The target was a DUF6894 domain-containing protein from Alphaproteobacteria.

Target sequence: MPRFYINFRNADEIAKDDIGVELPSLEDARAVALISAREIVADNIKGNAKNPLEAVIITGESGEDLMTIPARDVLPESLKK

Starting minibinder: HIYDRAAFVLANLIGNPSEDPMELFKENGLEEELIELAKLSDKELFEKLIEIAKKFGINRSEPHIMYVVKKIKKYAQ

Every structure, and every gain, loss or tie described here, was computed rather than measured.

## Variant 1

With Lys43Ala+Ser61Thr+Tyr67Glu in the binder, predicted affinity fell far below that of the starting design, our first reference. No reliable complex emerged. Lys43 had only grazed the target's Ile19, but Ser61 had hydrogen-bonded to its Ser36 and Glu39, and Tyr67 had packed against its Phe8, Ala15 and Ile40. A carboxylate probably suited that hydrophobic patch poorly, though no substitution could be blamed individually.

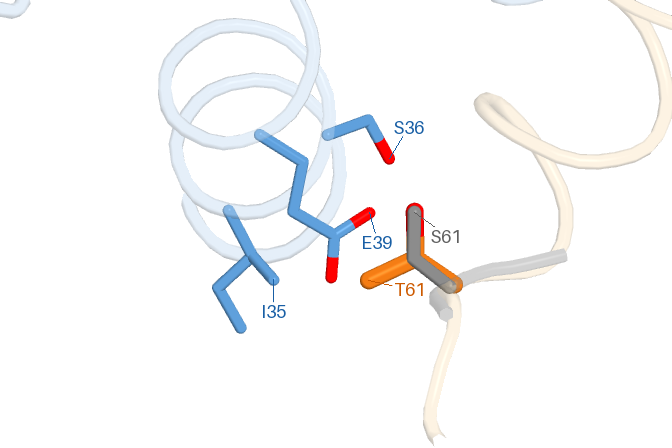
Ser61Thr, laid onto the reference pose near target Ile35, Ser36 and Glu39, with the old side chain gray, the new one orange and target residues blue. Here and below, any dashes link polar atoms that lie close in one sampled model; the text follows the consensus of the predictions, so the two can differ.

## Variant 2

Phe46Ala seemed to hurt predicted binding and left the pose uncertain. Phe46, in the binder's fourth helix, had rested on the target's Ile19. A methyl group was presumably too small to cover that hydrophobic side chain.

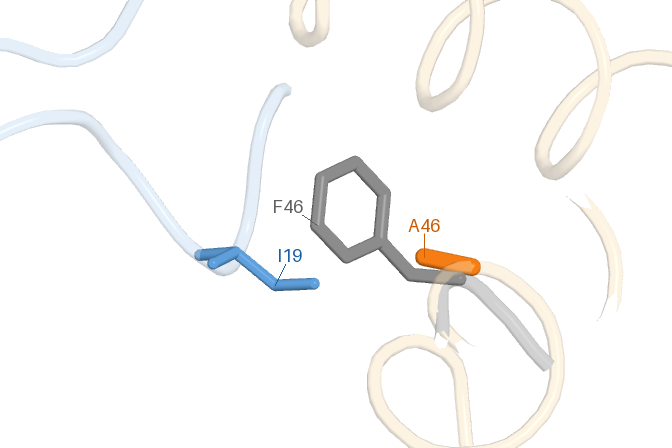
Phe46Ala beside target Ile19.

## Variant 3

Our model suggested that Pro17Ser greatly enhanced recognition of the target. This binder loop proline had simply packed against the target's Asp43. Serine, which has both a hydroxyl and the backbone NH that proline lacks, hydrogen-bonded to Asp43 through side chain and backbone. The binder's neighboring Ser18 also gained hydrogen bonds, to the backbone of target Asp43 and to the backbone and side chain of Asn44. That network likely explained the gain, and the variant became the reference.

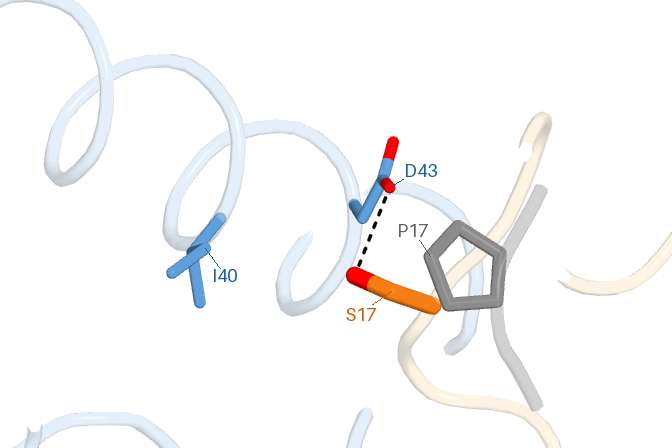
Pro17Ser with target Ile40 and Asp43.

## Variant 4

Asn16Trp+Ser17Ala+Pro63Val made predicted binding much weaker, with no dependable pose. The binder's Asn16 had only brushed target Asp43 and Lys46. Alanine removed the Ser17 hydroxyl that bonded to Asp43, while valine replaced a proline nestled among the target's Ile6, Phe8, Val32 and Ser36. Either loss, or the bulk of tryptophan, could have been responsible.

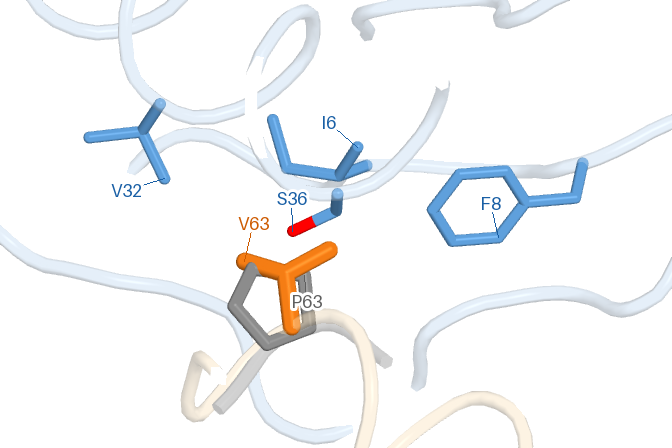
Pro63Val among target Ile6, Phe8, Val32 and Ser36.

## Variant 5

For Phe46Leu, predicted affinity stayed about level. Leucine packed on the target's Ile19 as phenylalanine had, although the binder's Pro63 lost touch with target Ser36. Taken with the alanine result, this suggested that position 46 needed hydrophobic bulk but not necessarily a ring. The reference stayed as it was.

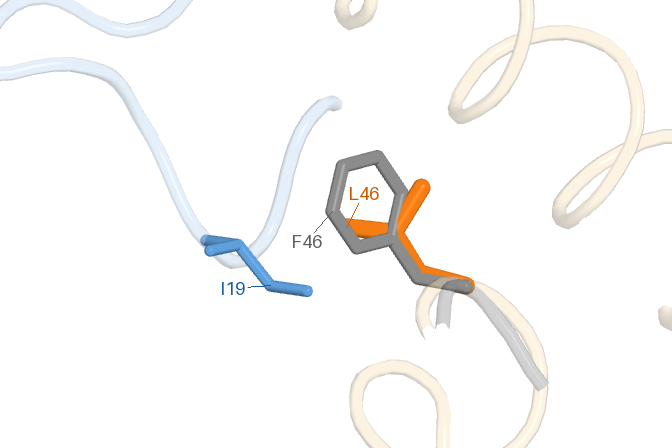
Phe46Leu beside target Ile19.

## Variant 6

Ile14Lys+Lys43Gln+Arg60Lys appeared to harm modelled binding badly. Locally, little changed: binder positions 14 and 43 remained at the fringe of the interface, and Lys60 kept arginine's salt bridge to target Asp43. But the pose shifted, and the binder lost Ser17's hydrogen bonds to Asp43 along with Ser18's bond to that residue's backbone. Those losses probably mattered, though which substitution caused them was unclear.

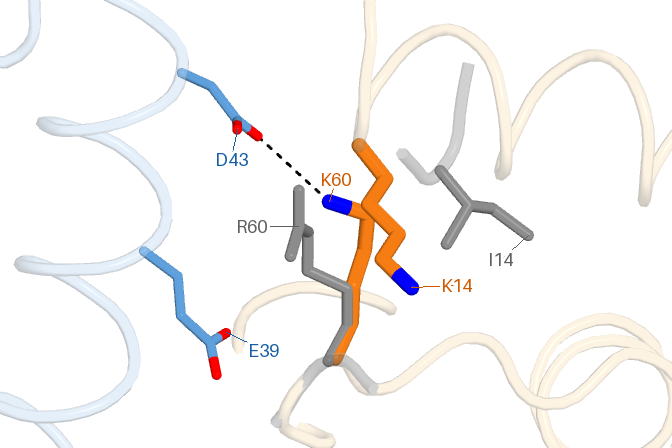
Arg60Lys and Ile14Lys near target Glu39 and Asp43.

## Variant 7

The calculations indicated that Pro63Glu severely hindered recognition, and they yielded no convincing complex. Pro63, in the binder's fifth helix, had fitted against the target's Ile6, Phe8, Val32 and Ser36. Putting a charge into that largely nonpolar pocket would be costly. Since the valine-containing variant had also fared badly, proline's shape or rigidity may have mattered too.

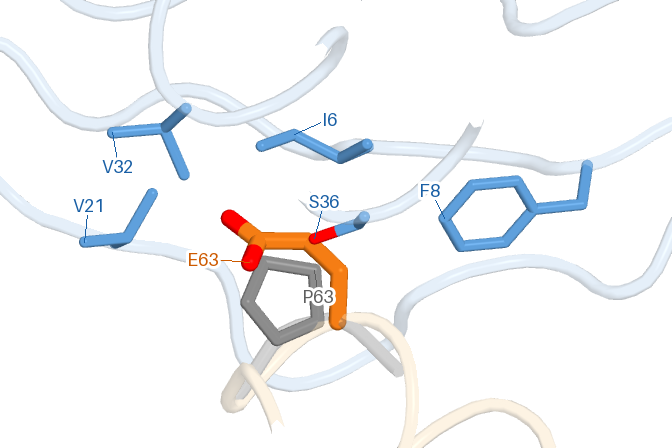
Pro63Glu, laid onto the reference pose among target Ile6, Phe8, Val21, Val32 and Ser36.

## Variant 8

Glu62Gln left expected binding essentially no different. The binder's glutamate had made no lasting contact, whereas glutamine hydrogen-bonded to the backbone of target Gly20 and packed on Val21. Those extra contacts brought no evident benefit, and the substitution was not kept.

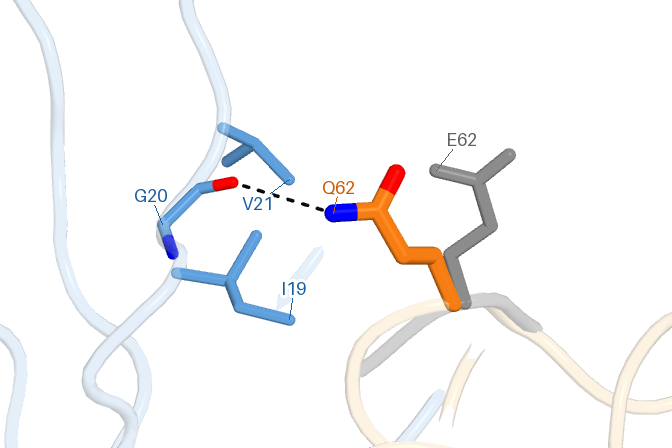
Glu62Gln near target Ile19, Gly20 and Val21.

## Variant 9

With Ala6Ser+Phe46Leu+Lys48Ile, predicted affinity went up. Leu46 again packed on the target's Ile19, while binder positions 6 and 48, in the first and fourth helices, had no steady contact with the target before or after. Because Phe46Leu alone had been neutral, the gain presumably involved at least one of the other substitutions, but the contacts did not explain it. All three were carried into the new reference.

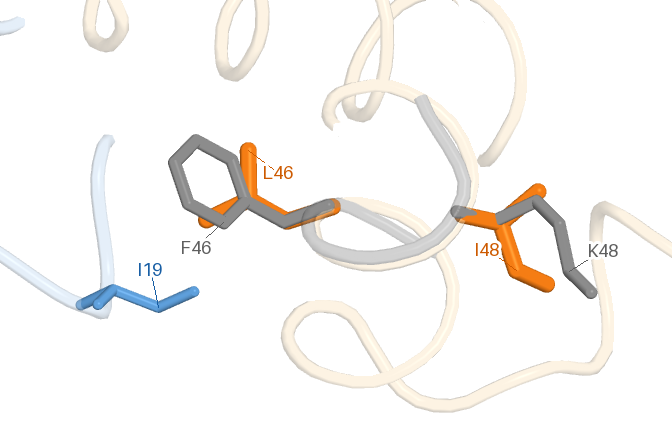
Phe46Leu and Lys48Ile, shown with target Ile19.

## Variant 10

Asn16Phe+His64Tyr+Met66Lys seemed to help predicted binding. Where the binder's Asn16 had grazed target Asp43, phenylalanine packed on Asp43, Lys46 and Gly47. Tyr64 kept histidine's packing on target Glu39 and Ile40 but hydrogen-bonded to Asp43 instead of Glu39. Lys66 preserved methionine's contact with target Ile19, adding a salt bridge to Asp17 and a hydrogen bond to the Gly20 backbone. Lysine's long hydrocarbon stem and charged tip plausibly suited that mixed surface.

Elsewhere in the binder, Ser18 gained packing on Asp43, Arg60 exchanged its Asp43 salt bridge for packing on Glu39, and Ser61 lost its hydrogen bond to target Ser36. The credit could not be divided, and the whole set became the reference.

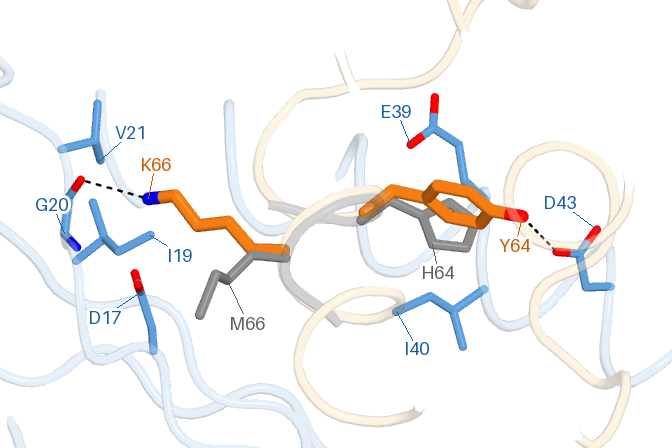
His64Tyr and Met66Lys with target Asp17, Ile19, Gly20, Val21, Glu39, Ile40 and Asp43.

## Variant 11

Our model suggested that Gly15Pro hindered recognition. Both residues, at the end of the binder's first helix, only skimmed target Asp43. Next door, however, Phe16 lost its packing on target Asp43 and Gly47, and Ser18 its packing on Asp43, although Tyr64 gained some there. Proline's constrained backbone may have displaced the adjoining loop.

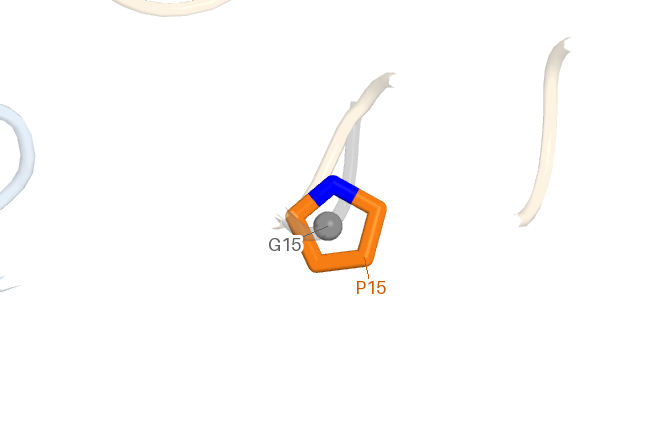
Gly15Pro, with no target residue close enough to be drawn.

## Variant 12

Phe16Leu+Ser18Pro+Lys70Ala made computed binding far weaker. Leu16 retained only a glancing contact with target Asp43. Pro18 gave up serine's hydrogen bonds to Asp43 and Asn44, and the binder's Ser17 lost its own, merely packing on Asp43. Ala70 still touched target Ala15 but lacked lysine's packing on Lys16 and salt bridge to Asp18. New contacts from binder Glu19 to target Ala49 and Lys50 apparently could not offset damage in both the loop and the helix.

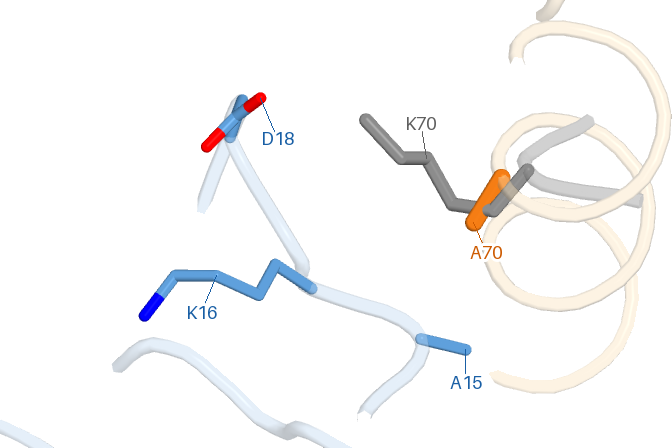
Lys70Ala near target Ala15, Lys16 and Asp18.

## Variant 13

For Tyr64Trp+Lys66Val+Lys74Arg, predicted affinity dropped steeply, and the binder found no settled pose. Tryptophan lacked the hydroxyl with which Tyr64 had reached target Asp43, and valine could not reproduce Lys66's salt bridge to Asp17. Arginine kept the charge with which Lys74 had paired with target Glu13, so it looked the mildest change, though none was tested alone.

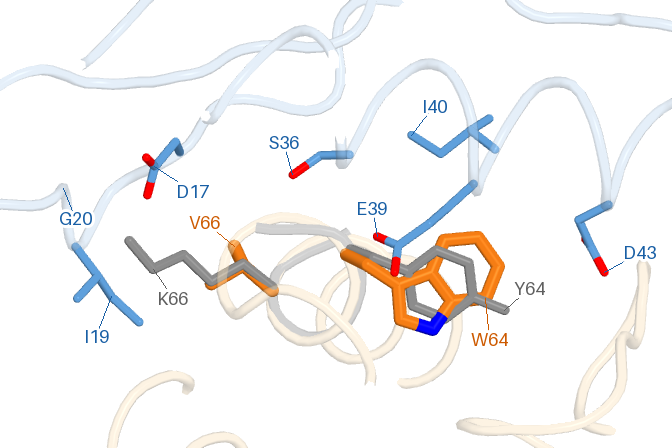
Tyr64Trp and Lys66Val with target Asp17, Ile19, Gly20, Ser36, Glu39, Ile40 and Asp43.

## Variant 14

Tyr64Lys looked very damaging to predicted binding. Lysine still packed on target Glu39 and Ile40, and even formed a salt bridge with Asp43. Yet the binder's Phe16 lost its packing on Asp43 and Gly47, and Ser17 lost its backbone hydrogen bond to Asp43. The tyrosine may have helped position Asp43 for the loop in a way that a flexible, charged chain could not.

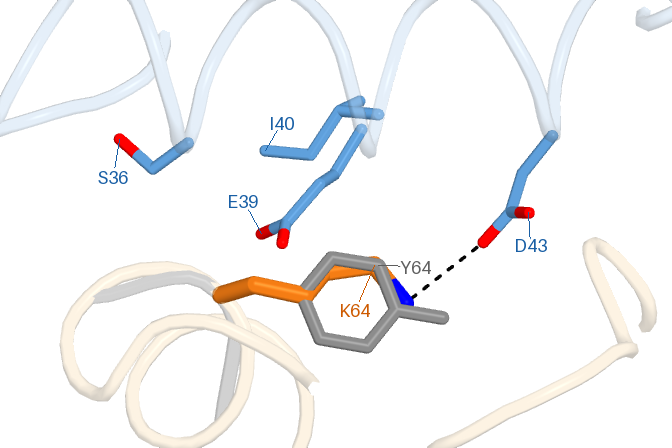
Tyr64Lys near target Ser36, Glu39, Ile40 and Asp43.

## Variant 15

The modelling indicated that Ser17Asn+Arg60Gln+Tyr64Glu strongly impaired recognition, leaving no trustworthy pose. The binder's Ser17 and Tyr64 had both hydrogen-bonded to target Asp43, and Arg60 had packed on Glu39. Removing a positive charge and adding a negative one beside those acidic residues probably caused repulsion, and asparagine may have fitted the loop poorly, but the effects could not be separated.

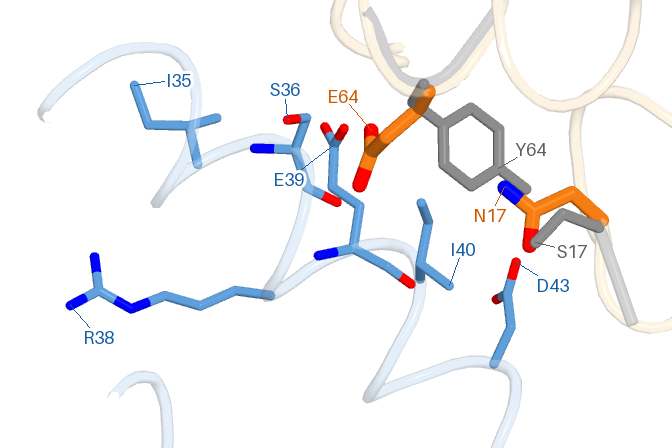
Tyr64Glu and Ser17Asn, laid onto the reference pose near target Ile35, Ser36, Arg38, Glu39, Ile40 and Asp43.

## Variant 16

Phe16Leu+Lys66Ala+Lys70Arg weakened predicted binding greatly. Leu16 and Ala66 made no steady contact with the target, forfeiting the packing around its Gly47 and the salt bridge to its Asp17, respectively. Arg70 packed on target Ala15 and Lys16 but did not keep lysine's salt bridge to Asp18. The binder's Ser17 and Ser18 also loosened their hold on Asp43, and Arg60's restored salt bridge there apparently fell short of compensating.

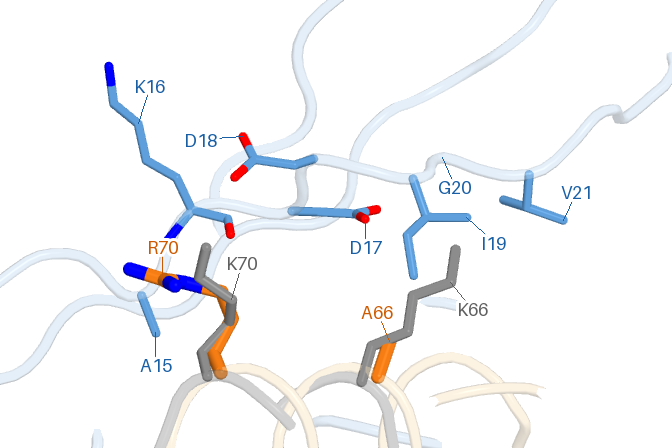
Lys70Arg and Lys66Ala along target Ala15, Lys16, Asp17, Asp18, Ile19, Gly20 and Val21.

## What the predictions favored

The best design was variant 10, predicted to bind far better than the start. It carried Ala6Ser+Asn16Phe+Pro17Ser+Phe46Leu+Lys48Ile+His64Tyr+Met66Lys.

Final minibinder: HIYDRSAFVLANLIGFSSEDPMELFKENGLEEELIELAKLSDKELLEILIEIAKKFGINRSEPYIKYVVKKIKKYAQ

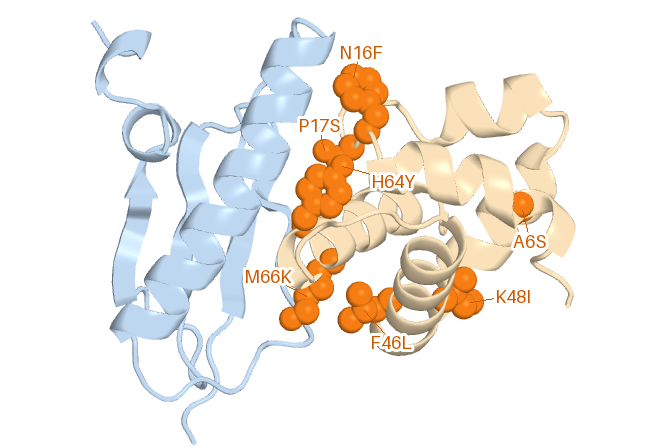
The whole final complex, with the target pale blue, the binder pale orange and side chains that differ from the start as orange spheres.

The predictions favored a binder loop that gripped the target's helix around Asp43 and Asn44, with small hydrogen-bonding serines at 17 and 18 and phenylalanine packing alongside at 16. Pro17Ser gave the clearest single gain, and the binder's Tyr64 and Ser61 extended the grip to target Asp43 and Glu39.

The target's hydrophobic surface was best met by a compact proline at binder position 63, an aromatic ring at 67, and leucine or phenylalanine at 46. Lysines at 66, 70 and 74 matched its Asp17, Asp18 and Glu13. Support for positions 16, 18, 61, 66, 67, 70 and 74 came only from contacts and combined substitutions.

The predictions argued against charge in the Pro63 pocket, alanine at 46, lysine at 64, and proline at 15 or 17. Above all, they disfavored changes that loosened the loop's hold on target Asp43, even when a new salt bridge appeared in exchange.